# A minibinder against sarcosine oxidase subunit gamma

The surface this binder covered on sarcosine oxidase subunit gamma, from Roseobacteraceae, ran from the extended N-terminal segment, across loops rich in acidic residues, to a partly hydrophobic face of sheet.

Target sequence: MHDLIALTALGGADPETCTIGSVTCSEVPDVALASVAARLGREGETHSALAALIGQKAPGIGQFSGQTLIAFWAGPEQWIVEAPFESHEGLAELVKDGTKDAASVSEQTDAWARFDLEGPDVQSVLELLCNLDCRNLATGGAARTSIHHLVCFLLRRSTDFFSIYAPRSSAQSLQHAIVTAMKSAL

Starting binder, 88 residues: HHSDLIGRNFSALVEAVEAEGNDLILRLSNGVTLRFRFPDDPSDVAEQIRAKPRRANLLPDGEVLLRNKEAKGRSYVMPDARLIEVRR

Predicted starting complex, target first:
Amino acid sequence: MHDLIALTALGGADPETCTIGSVTCSEVPDVALASVAARLGREGETHSALAALIGQKAPGIGQFSGQTLIAFWAGPEQWIVEAPFESHEGLAELVKDGTKDAASVSEQTDAWARFDLEGPDVQSVLELLCNLDCRNLATGGAARTSIHHLVCFLLRRSTDFFSIYAPRSSAQSLQHAIVTAMKSAL
Amino acid sequence: HHSDLIGRNFSALVEAVEAEGNDLILRLSNGVTLRFRFPDDPSDVAEQIRAKPRRANLLPDGEVLLRNKEAKGRSYVMPDARLIEVRR
């Protein structure tokens, strides 16, 4: 007998949440994701298309911008667009329609797991986790970083609110590292 | 540079599901057919997929996840099966 059960990247029926002291780490599964890579010579068209999609200028190096659709810088002429999955399960198709043949667009929703870290002492936790000085990451900043040999994206949503993206297959390892750092720092 | 950012995923609606011996076959809205080998009869999985519309997401590592809005960002993993064929 085989049962289909809906599971998070951590393998639970519900998103995980952990609070230690003033810091909360939350698994965030309700996110649609698409990658965008500008084709050679089509960078200007790609920037214009992103701006139209997110309603703001395309994010600069190490930044994110937007509101409902948010694009974050993921590398030279490369971005990831995020949106709520509930309203945007066809995000990659929407982004591809907007960029036409100027960019390579790929569905990324199930490739990543997102964790949100929030609270007054969150930077003490991040200092134990990554080799990036998170004090130098401004609000609106997005950085590729290494956490326990995992390639992650770290976004600073506000002063004490960060999001971390890791490969979906590494979700348990990342969550364990985060909780361990919270126990050590808090 | 970041090959995982430009890796090929796709997402398509599952239009039909069939059981053929120990194989489960998904026909997708983009014309792709996926074949999964189970260790035994997959007919109960086929019925569970038929009961609700689902999108299939194929990841670069070959894992296939099913999604719908009712799962609220969670994914259904094929139990005890392996993907043996992707045809278009």
């Amino acid at each position: 007998m085989h049962d289909l059960i809906a599971l998070t990247a951590l393998g639970g029926a519900d998103p995980e949440t952990c609070t230690i002291g003033s810091v909360t780490c939350s698994e965030v599964p309700d996110v649609a994701l698409a990658s965008v890579a500008a084709r050679l010579g089509r960078e200007g068209e790609t920037h214009s298309a992103l701006a139209a999609l997110i309603g703001q200028k395309a994010p600069g190096i190490g930044q994110f911008s937007g509101q409902t659709l948010i694009a974050f810088w993921a590398g030279p002429e490369q971005w990831i667009v995020e949106a709520p999955f509930e309203s945007h399960e066809g995000l990659a198709e929407l982004v591809k329609d907007g960029t036409k043949d100027a960019a390579s667009v790929s569905e990324q929703t199930d490739a990543w797991a997102r964790f949100d870290l929030e609270g007054p002492d969150v930077q003490s936790v991040l200092e134990l986790l990554c080799n990036l000085d998170c004090r130098n990451l401004a609000t609106g900043g997005a950085a590729r970083t290494s956490i326990h040999h995992l390639v992650c994206f770290l976004l600073r949503r506000s002063t004490d609110f960060f999001s971390i993206y890791a490969p979906r297959s590494s979700a348990q390892s990342l969550q364990h590292a985060i909780v361990t750092a919270m126990k050590s720092a808090l | 540079h970041h090959s995982d950012l430009i890796g090929r995923n796709f997402s398509a609606l599952v239009e039909a599901v069939e059981a053929e011996g120990n194989d489960l076959i998904l026909r997708l809205s983009n014309g792709v057919t996926l074949r999964f080998r189970f260790p035994d009869d997959p007919s109960d999985v086929a019925e569970q997929i038929r009961a609700k519309p689902r999108r299939a997401n194929l990841l670069p590592d070959g894992e296939v996840l099913l999604r719908n809005k009712e799962a609220k960002g969670r994914s259904y993993v094929m139990p005890d099966a392996r993907l043996i064929e992707v045809r278009r």

All structures and binding effects here were computed, and none was measured. Each mutant was built on the running best, initially the starting design, and compared with it.

## The target's N-terminal segment and Asp110 loop

The first mutant put valine in place of the binder's His2, isoleucine in place of Phe38, asparagine in place of Asp44 and proline in place of Asn57. Binder His2 and Asp44 had only grazed the target, whereas Phe38 lay against target His2 and Asn57 hydrogen-bonded to target Asp110. These changes severely compromised predicted affinity. No reliable pose emerged, but proline may have both distorted its strand and removed that hydrogen bond.

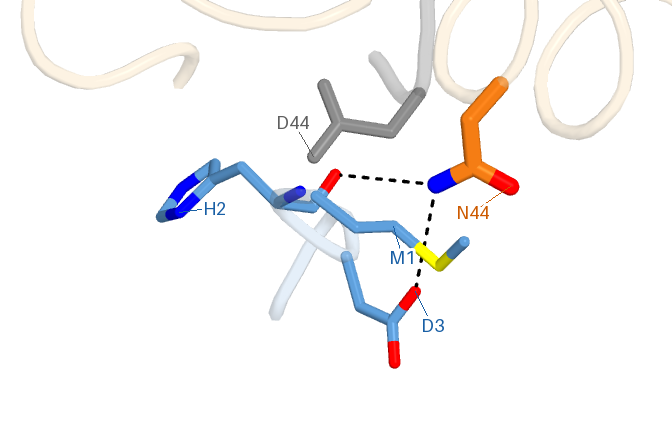
Asparagine (orange) in place of Asp44 (gray), with target Met1, His2 and Asp3 (blue). Only one of the repeated predictions is pictured each time, with dashes for its possible hydrogen bonds; the text follows the consensus of the predictions, so the two can differ.

Next came serine in place of Asp44, glutamine in place of Asn57 and tyrosine in place of Arg74, which had lain along target Ala6, Leu7 and Thr8 and bonded to the Ala13 backbone. The modelled complex seemed much more loosely bound. Tyr74 kept that bond and added one to target Asp14, while Ser44 bonded to the target's His2 backbone. Gln57, however, traded target Asp110 for the Thr109 backbone, possibly outweighing those gains.

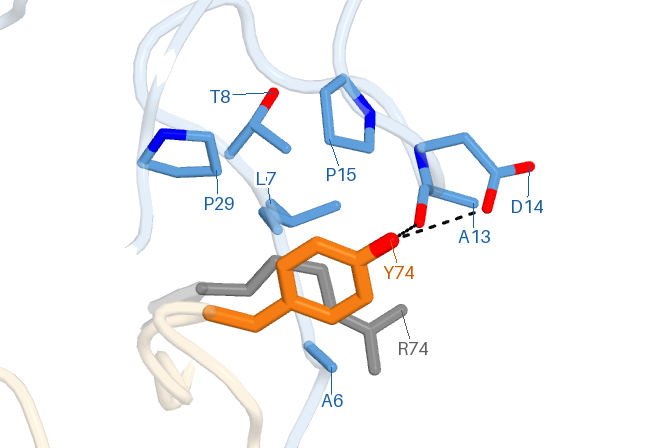
Tyrosine in place of Arg74, with target Ala6, Thr8, Ala13, Asp14, Pro15 and Pro29.

Another mutant had isoleucine in place of Val45, tyrosine in place of Leu65 and alanine in place of Val77. Val45 had touched target His2 and Leu4, Leu65 had met target Asp110 and Arg168, and Val77 had brushed target Leu4 and Ile5. Predicted affinity was diminished versus the running best. Yet Ile45 added target Asp3 and Tyr65 hydrogen-bonded to target Arg168, so the contacts did not explain the loss.

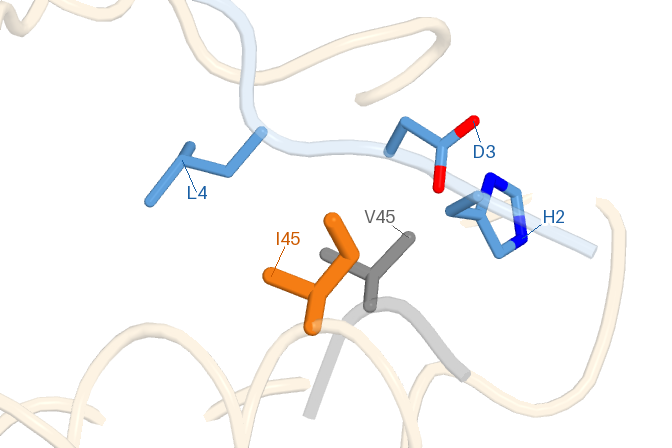
Isoleucine in place of Val45, with target His2, Asp3 and Leu4.

## The sheet around target Trp112

Alanine in place of Ser3 and phenylalanine in place of Ile6 came with serines in place of Asp41 and Asp44. Ser3 had no steady partner, Ile6 skimmed target Gln78, and the aspartates grazed the target's N-terminus. The binder was expected to bind about as tightly, and the changes were not kept. Phe6 spread over target Ser35, Ala74, Gln78, Ile80, Gln108 and Trp112, its backbone bonding to Gln108. Why this brought no net gain was unclear.

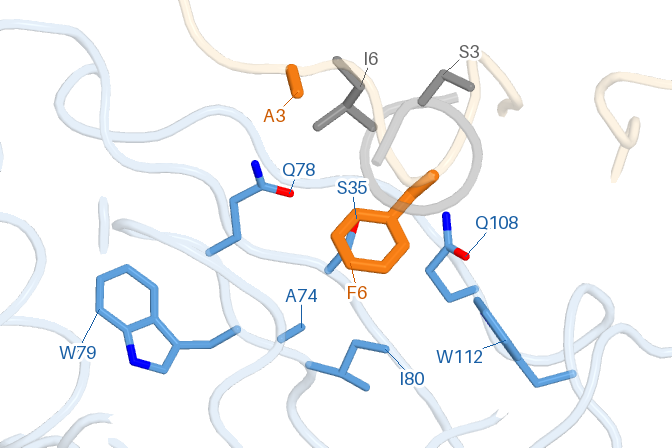
Phenylalanine in place of Ile6 and alanine in place of Ser3, with target Ser35, Gln78, Ile80, Gln108 and Trp112.

The next mutant carried leucine in place of Asp4, proline in place of Leu5, serine in place of Asn9 and glutamate in place of Arg50. Only Leu5 had been firmly engaged, on target Trp112 and Phe153. The computed verdict was an impaired binder. Leu4 reached target Phe153 and Ser9 bonded to the target's Glu107 backbone, but Pro5 held nothing, suggesting that the lost hydrophobic contact went uncompensated.

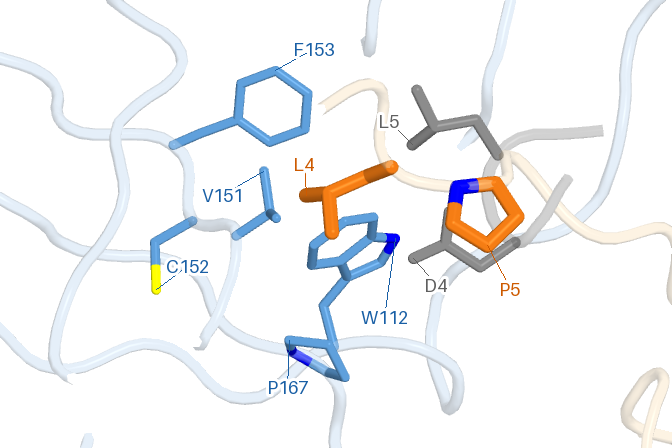
Proline in place of Leu5 and leucine in place of Asp4, the old binder overlaid on the new pose, with target Trp112, Val151 and Phe153.

Valine in place of Leu5 was then combined with histidine in place of Gln48, aspartate in place of Lys72 and arginine in place of Tyr76. Leu5 had rested on the sheet, Gln48 had bonded to the backbone of target His2 and Leu4, Lys72 had grazed target Pro29, and Tyr76 had covered target Leu4 and Ala6. Together the changes decreased predicted affinity. Val5 met target Arg144, Val151 and Phe153, and Arg76 kept the tyrosine's partners. His48 lost the backbone bonds, one plausible cost.

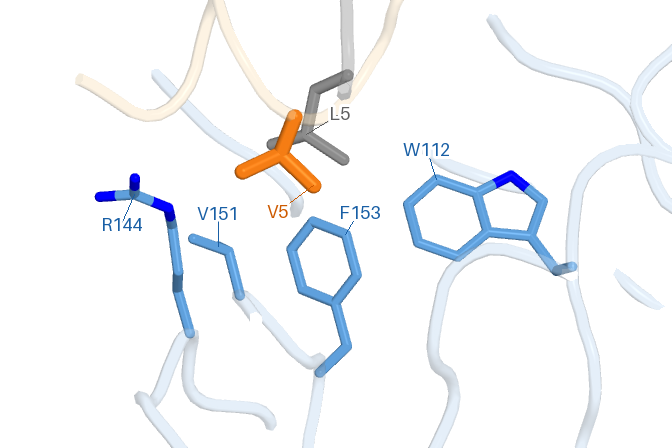
Valine in place of Leu5, the old binder overlaid on the new pose, with target Trp112, Arg144, Val151 and Phe153.

## The acidic patch and its flanks

One mutant put alanine in place of Asp44, leucine in place of Arg55, glycine in place of Leu59 and arginine in place of Tyr76. Asp44 had been peripheral, but Arg55 had formed a salt bridge with target Glu93, Leu59 had leaned on target Asp110, and Tyr76 on target Leu4 and Ala6. The combination greatly compromised predicted affinity, and the binder could not be placed confidently. Leucine could not supply the salt bridge, and glycine may have loosened the strand.

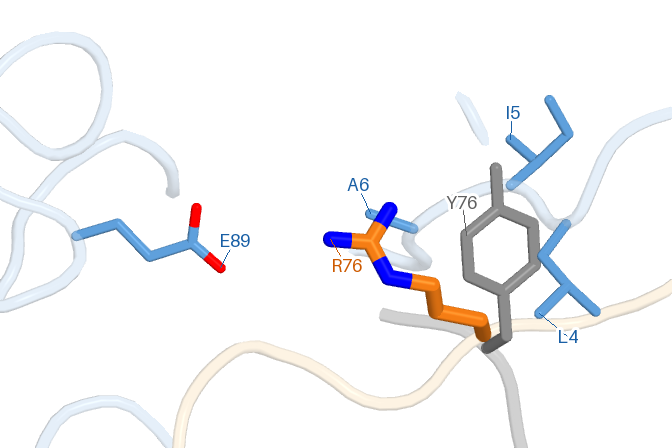
Arginine in place of Tyr76, with target Leu4, Ile5, Ala6 and Glu89.

Arginine in place of binder His2 came with serine in place of Asn9 and proline in place of Glu47. The histidine had brushed target Gln78, Asn9 had skimmed target Glu107, Gln108 and Ala111, and Glu47 had no regular partner. The modelled complex seemed more loosely bound. None of the new residues engaged firmly, and binder Val45 lost target Leu4, perhaps because proline disturbed the helix carrying it.

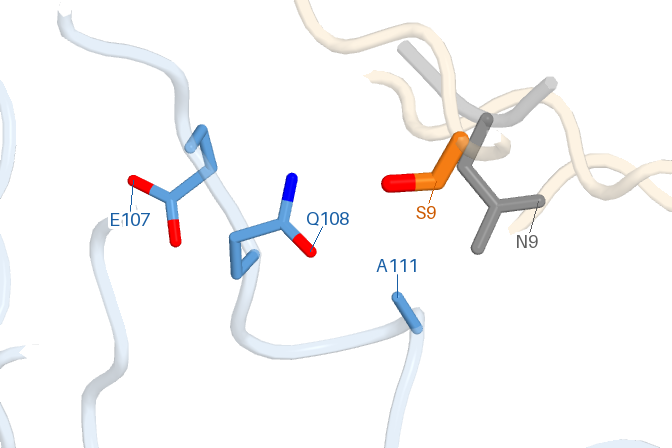
Serine in place of Asn9, the old binder overlaid on the new pose, with target Glu107, Gln108 and Ala111.

Phenylalanine in place of Ile6 returned, now with glycine in place of Ser11, phenylalanine in place of Leu65 and lysine in place of Arg74. Ile6 had skimmed target Gln78, Ser11 had touched target Glu107, Leu65 target Asp110 and Arg168, and Arg74 the target's N-terminal segment. Predicted affinity improved, and this mutant became the running best.

Phe6 settled against target Ser35, Ile80, Gln108 and Trp112, while Phe65 and Lys74 kept their predecessors' partners. Gly11 made little contact, but binder Asn57 gained target Glu107, and Arg55 bonded to the target's Glu89 backbone. Burying the Phe6 ring plausibly helped, although its earlier neutral showing suggested that the accompanying changes mattered.

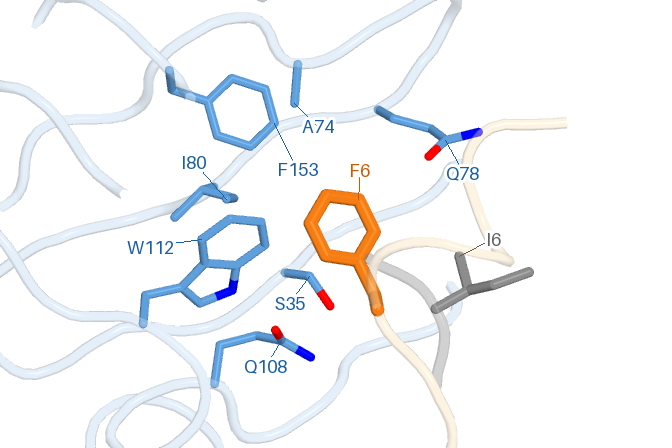
Phenylalanine in place of Ile6, with target Ser35, Ile80, Gln108, Trp112 and Phe153.

On that background came glutamine in place of Asp44, asparagine in place of Arg54, lysine in place of Arg55 and methionine in place of Leu59. Asp44 had touched target Met1, Arg54 had grazed target Leu4, Arg55 had paired with target Glu93, and Leu59 had covered target Asp110 and Ala111. The binder was expected to bind less tightly. Gln44 and Met59 kept the same partners, but Lys55 switched its salt bridge to target Glu107, hinting that arginine's reach mattered beyond its charge.

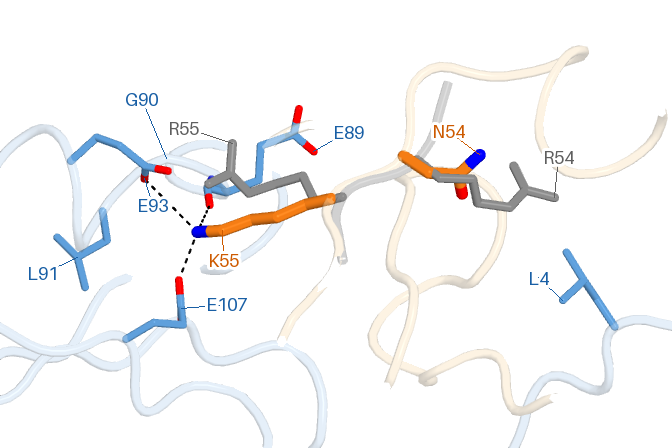
Lysine in place of Arg55 and asparagine in place of Arg54, with target Leu4, Glu89, Glu93 and Glu107.

Another mutant had glutamate in place of Leu5, threonine in place of Ile49 and proline in place of Asp80. Leu5 by then lay on target Arg144 and Val151, Ile49 brushed target Leu4, and Asp80 hydrogen-bonded to target His2. The prediction was a badly impaired binder. None of the replacements held a steady contact, and binder Phe38 and Pro39 also let go of target His2. Both ends of the interface had apparently suffered.

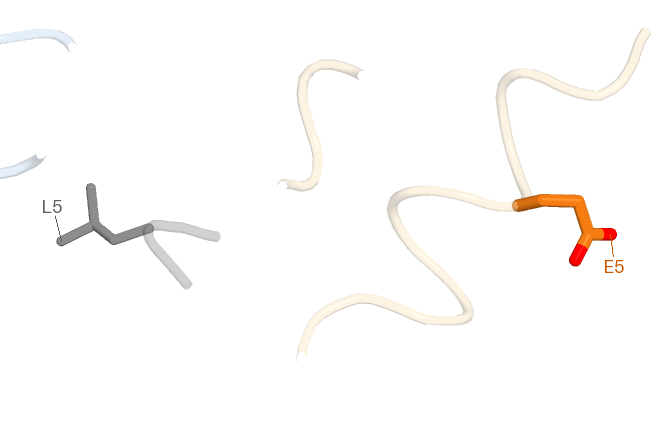
Glutamate in place of Leu5, the old binder overlaid on the new pose, with no target residue near enough to draw.

Proline in place of Leu5 and serine in place of Asn9 were then joined by alanine in place of Arg55. Leu5 had touched target Arg144 and Val151, Asn9 had bonded to the target's Glu107 backbone, and Arg55 had held target Glu89 and Glu93. These changes sharply decreased computed affinity. Pro5 and Ser9 scarcely reached the target, Ala55 rested on target Glu107, and Phe6 lost its backbone bond to target Gln108. A new salt bridge from binder Arg54 to target Glu89 seemingly could not compensate.

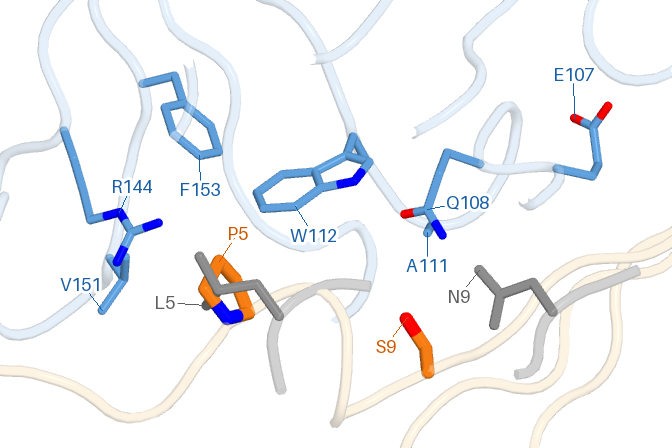
Proline in place of Leu5 and serine in place of Asn9, with target Glu107, Gln108, Ala111, Arg144 and Val151.

## The binder's strands and neighbouring loops

The next mutant put threonine in place of Phe10, histidine in place of Asn57 and proline in place of Lys69. Phe10 had grazed target Glu107, Asn57 had touched that residue and bonded to target Asp110, and Lys69 had lain on target Glu89. The changes boosted predicted affinity, and all were carried forward. His57 preserved the hydrogen bond and added target Thr109, while Thr10 and Pro69 kept the old contacts. The imidazole may have filled the site better, and proline may have stiffened its loop, but neither was tested alone.

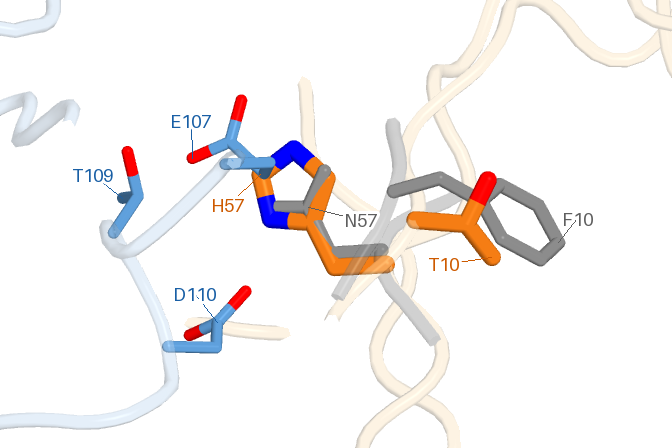
Histidine in place of Asn57 and threonine in place of Phe10, with target Glu107, Thr109 and Asp110.

Methionine in place of Phe65 came with histidine in place of Tyr76, isoleucine in place of Met78 and alanine in place of Pro79. Phe65 had touched target Asp110 and Arg168, and the others had lined target Leu4, Ile5 and Ala6. The modelled complex seemed far more loosely bound. Met65 and His76 retained their partners, but Ile78 hardly reached target Leu4 and Ala79 lost target Ile5. Poorer cover of that hydrophobic stretch was a likely contributor.

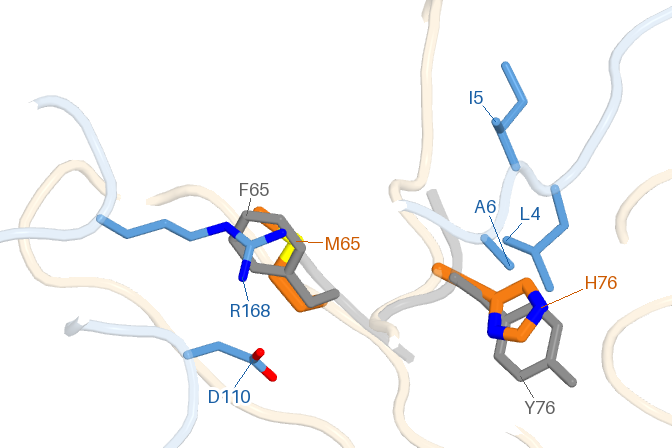
Histidine in place of Tyr76 and methionine in place of Phe65, with target Leu4, Ile5, Ala6, Asp110 and Arg168.

A further mutant carried methionines in place of Phe6 and Arg67, isoleucine in place of Phe38 and tryptophan in place of Asp44. Phe6 had nestled by target Trp112, Arg67 had touched target Phe85 and paired with Asp110, and Phe38 and Asp44 had met target His2 and Met1, respectively. Predicted affinity fell far below that of the running best. With no trustworthy pose, the loss of aromatic packing and a salt bridge remained only a plausible explanation.

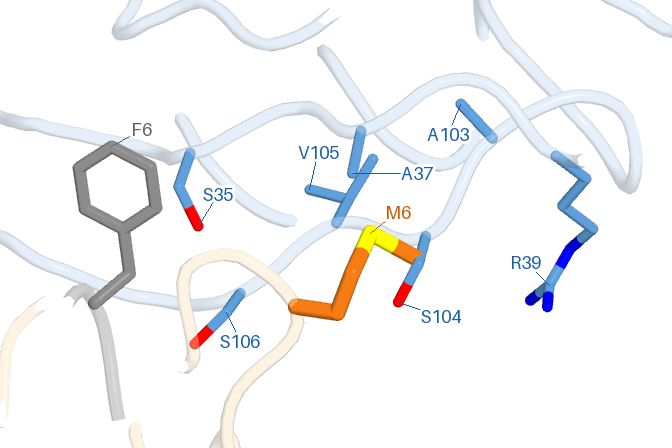
Methionine in place of Phe6, the mutant overlaid on the earlier pose, with target Ser35, Ala37, Arg39 and Ser106.

## The whole interface

The best design overall was the mutant that added Thr10, His57 and Pro69 to the earlier Phe6, Gly11, Phe65 and Lys74. It was predicted to bind far better than the start, with a confidently modelled interface.

Final binder: HHSDLFGRNTGALVEAVEAEGNDLILRLSNGVTLRFRFPDDPSDVAEQIRAKPRRAHLLPDGEVFLRNPEAKGKSYVMPDARLIEVRR

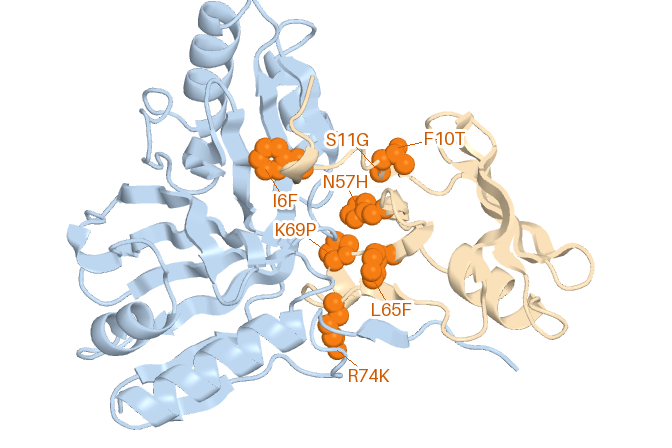
The final complex, with the target pale blue, the binder pale orange and side chains that differ from the start as orange spheres.

Because changes always came in groups, the preferences at single positions remained inferences. On the target's sheet, the predictions favored hydrophobic side chains: leucine at binder position 5 and phenylalanine at 6. At the acidic patch, they favored arginine at 55 for target Glu93 and, around target Asp110, a hydrogen-bonding histidine at 57, nonpolar residues at 59 and 65, and arginine at 67. Along the target's N-terminal segment, they favored backbone pairing through binder Ser75 and Val77, hydrogen bonds from Gln48 and Asp80, and packing by Phe38, Val45, Tyr76, Met78 and Pro79.

The predictions argued against shortening or charging binder Leu5, replacing Arg55, giving up the bond from position 57 to target Asp110, or uncovering the target's N-terminal segment. Proline was accommodated in the binder's loop at 69, but every mutant carrying it at 5, 47, 57 or 80 was predicted to bind more weakly.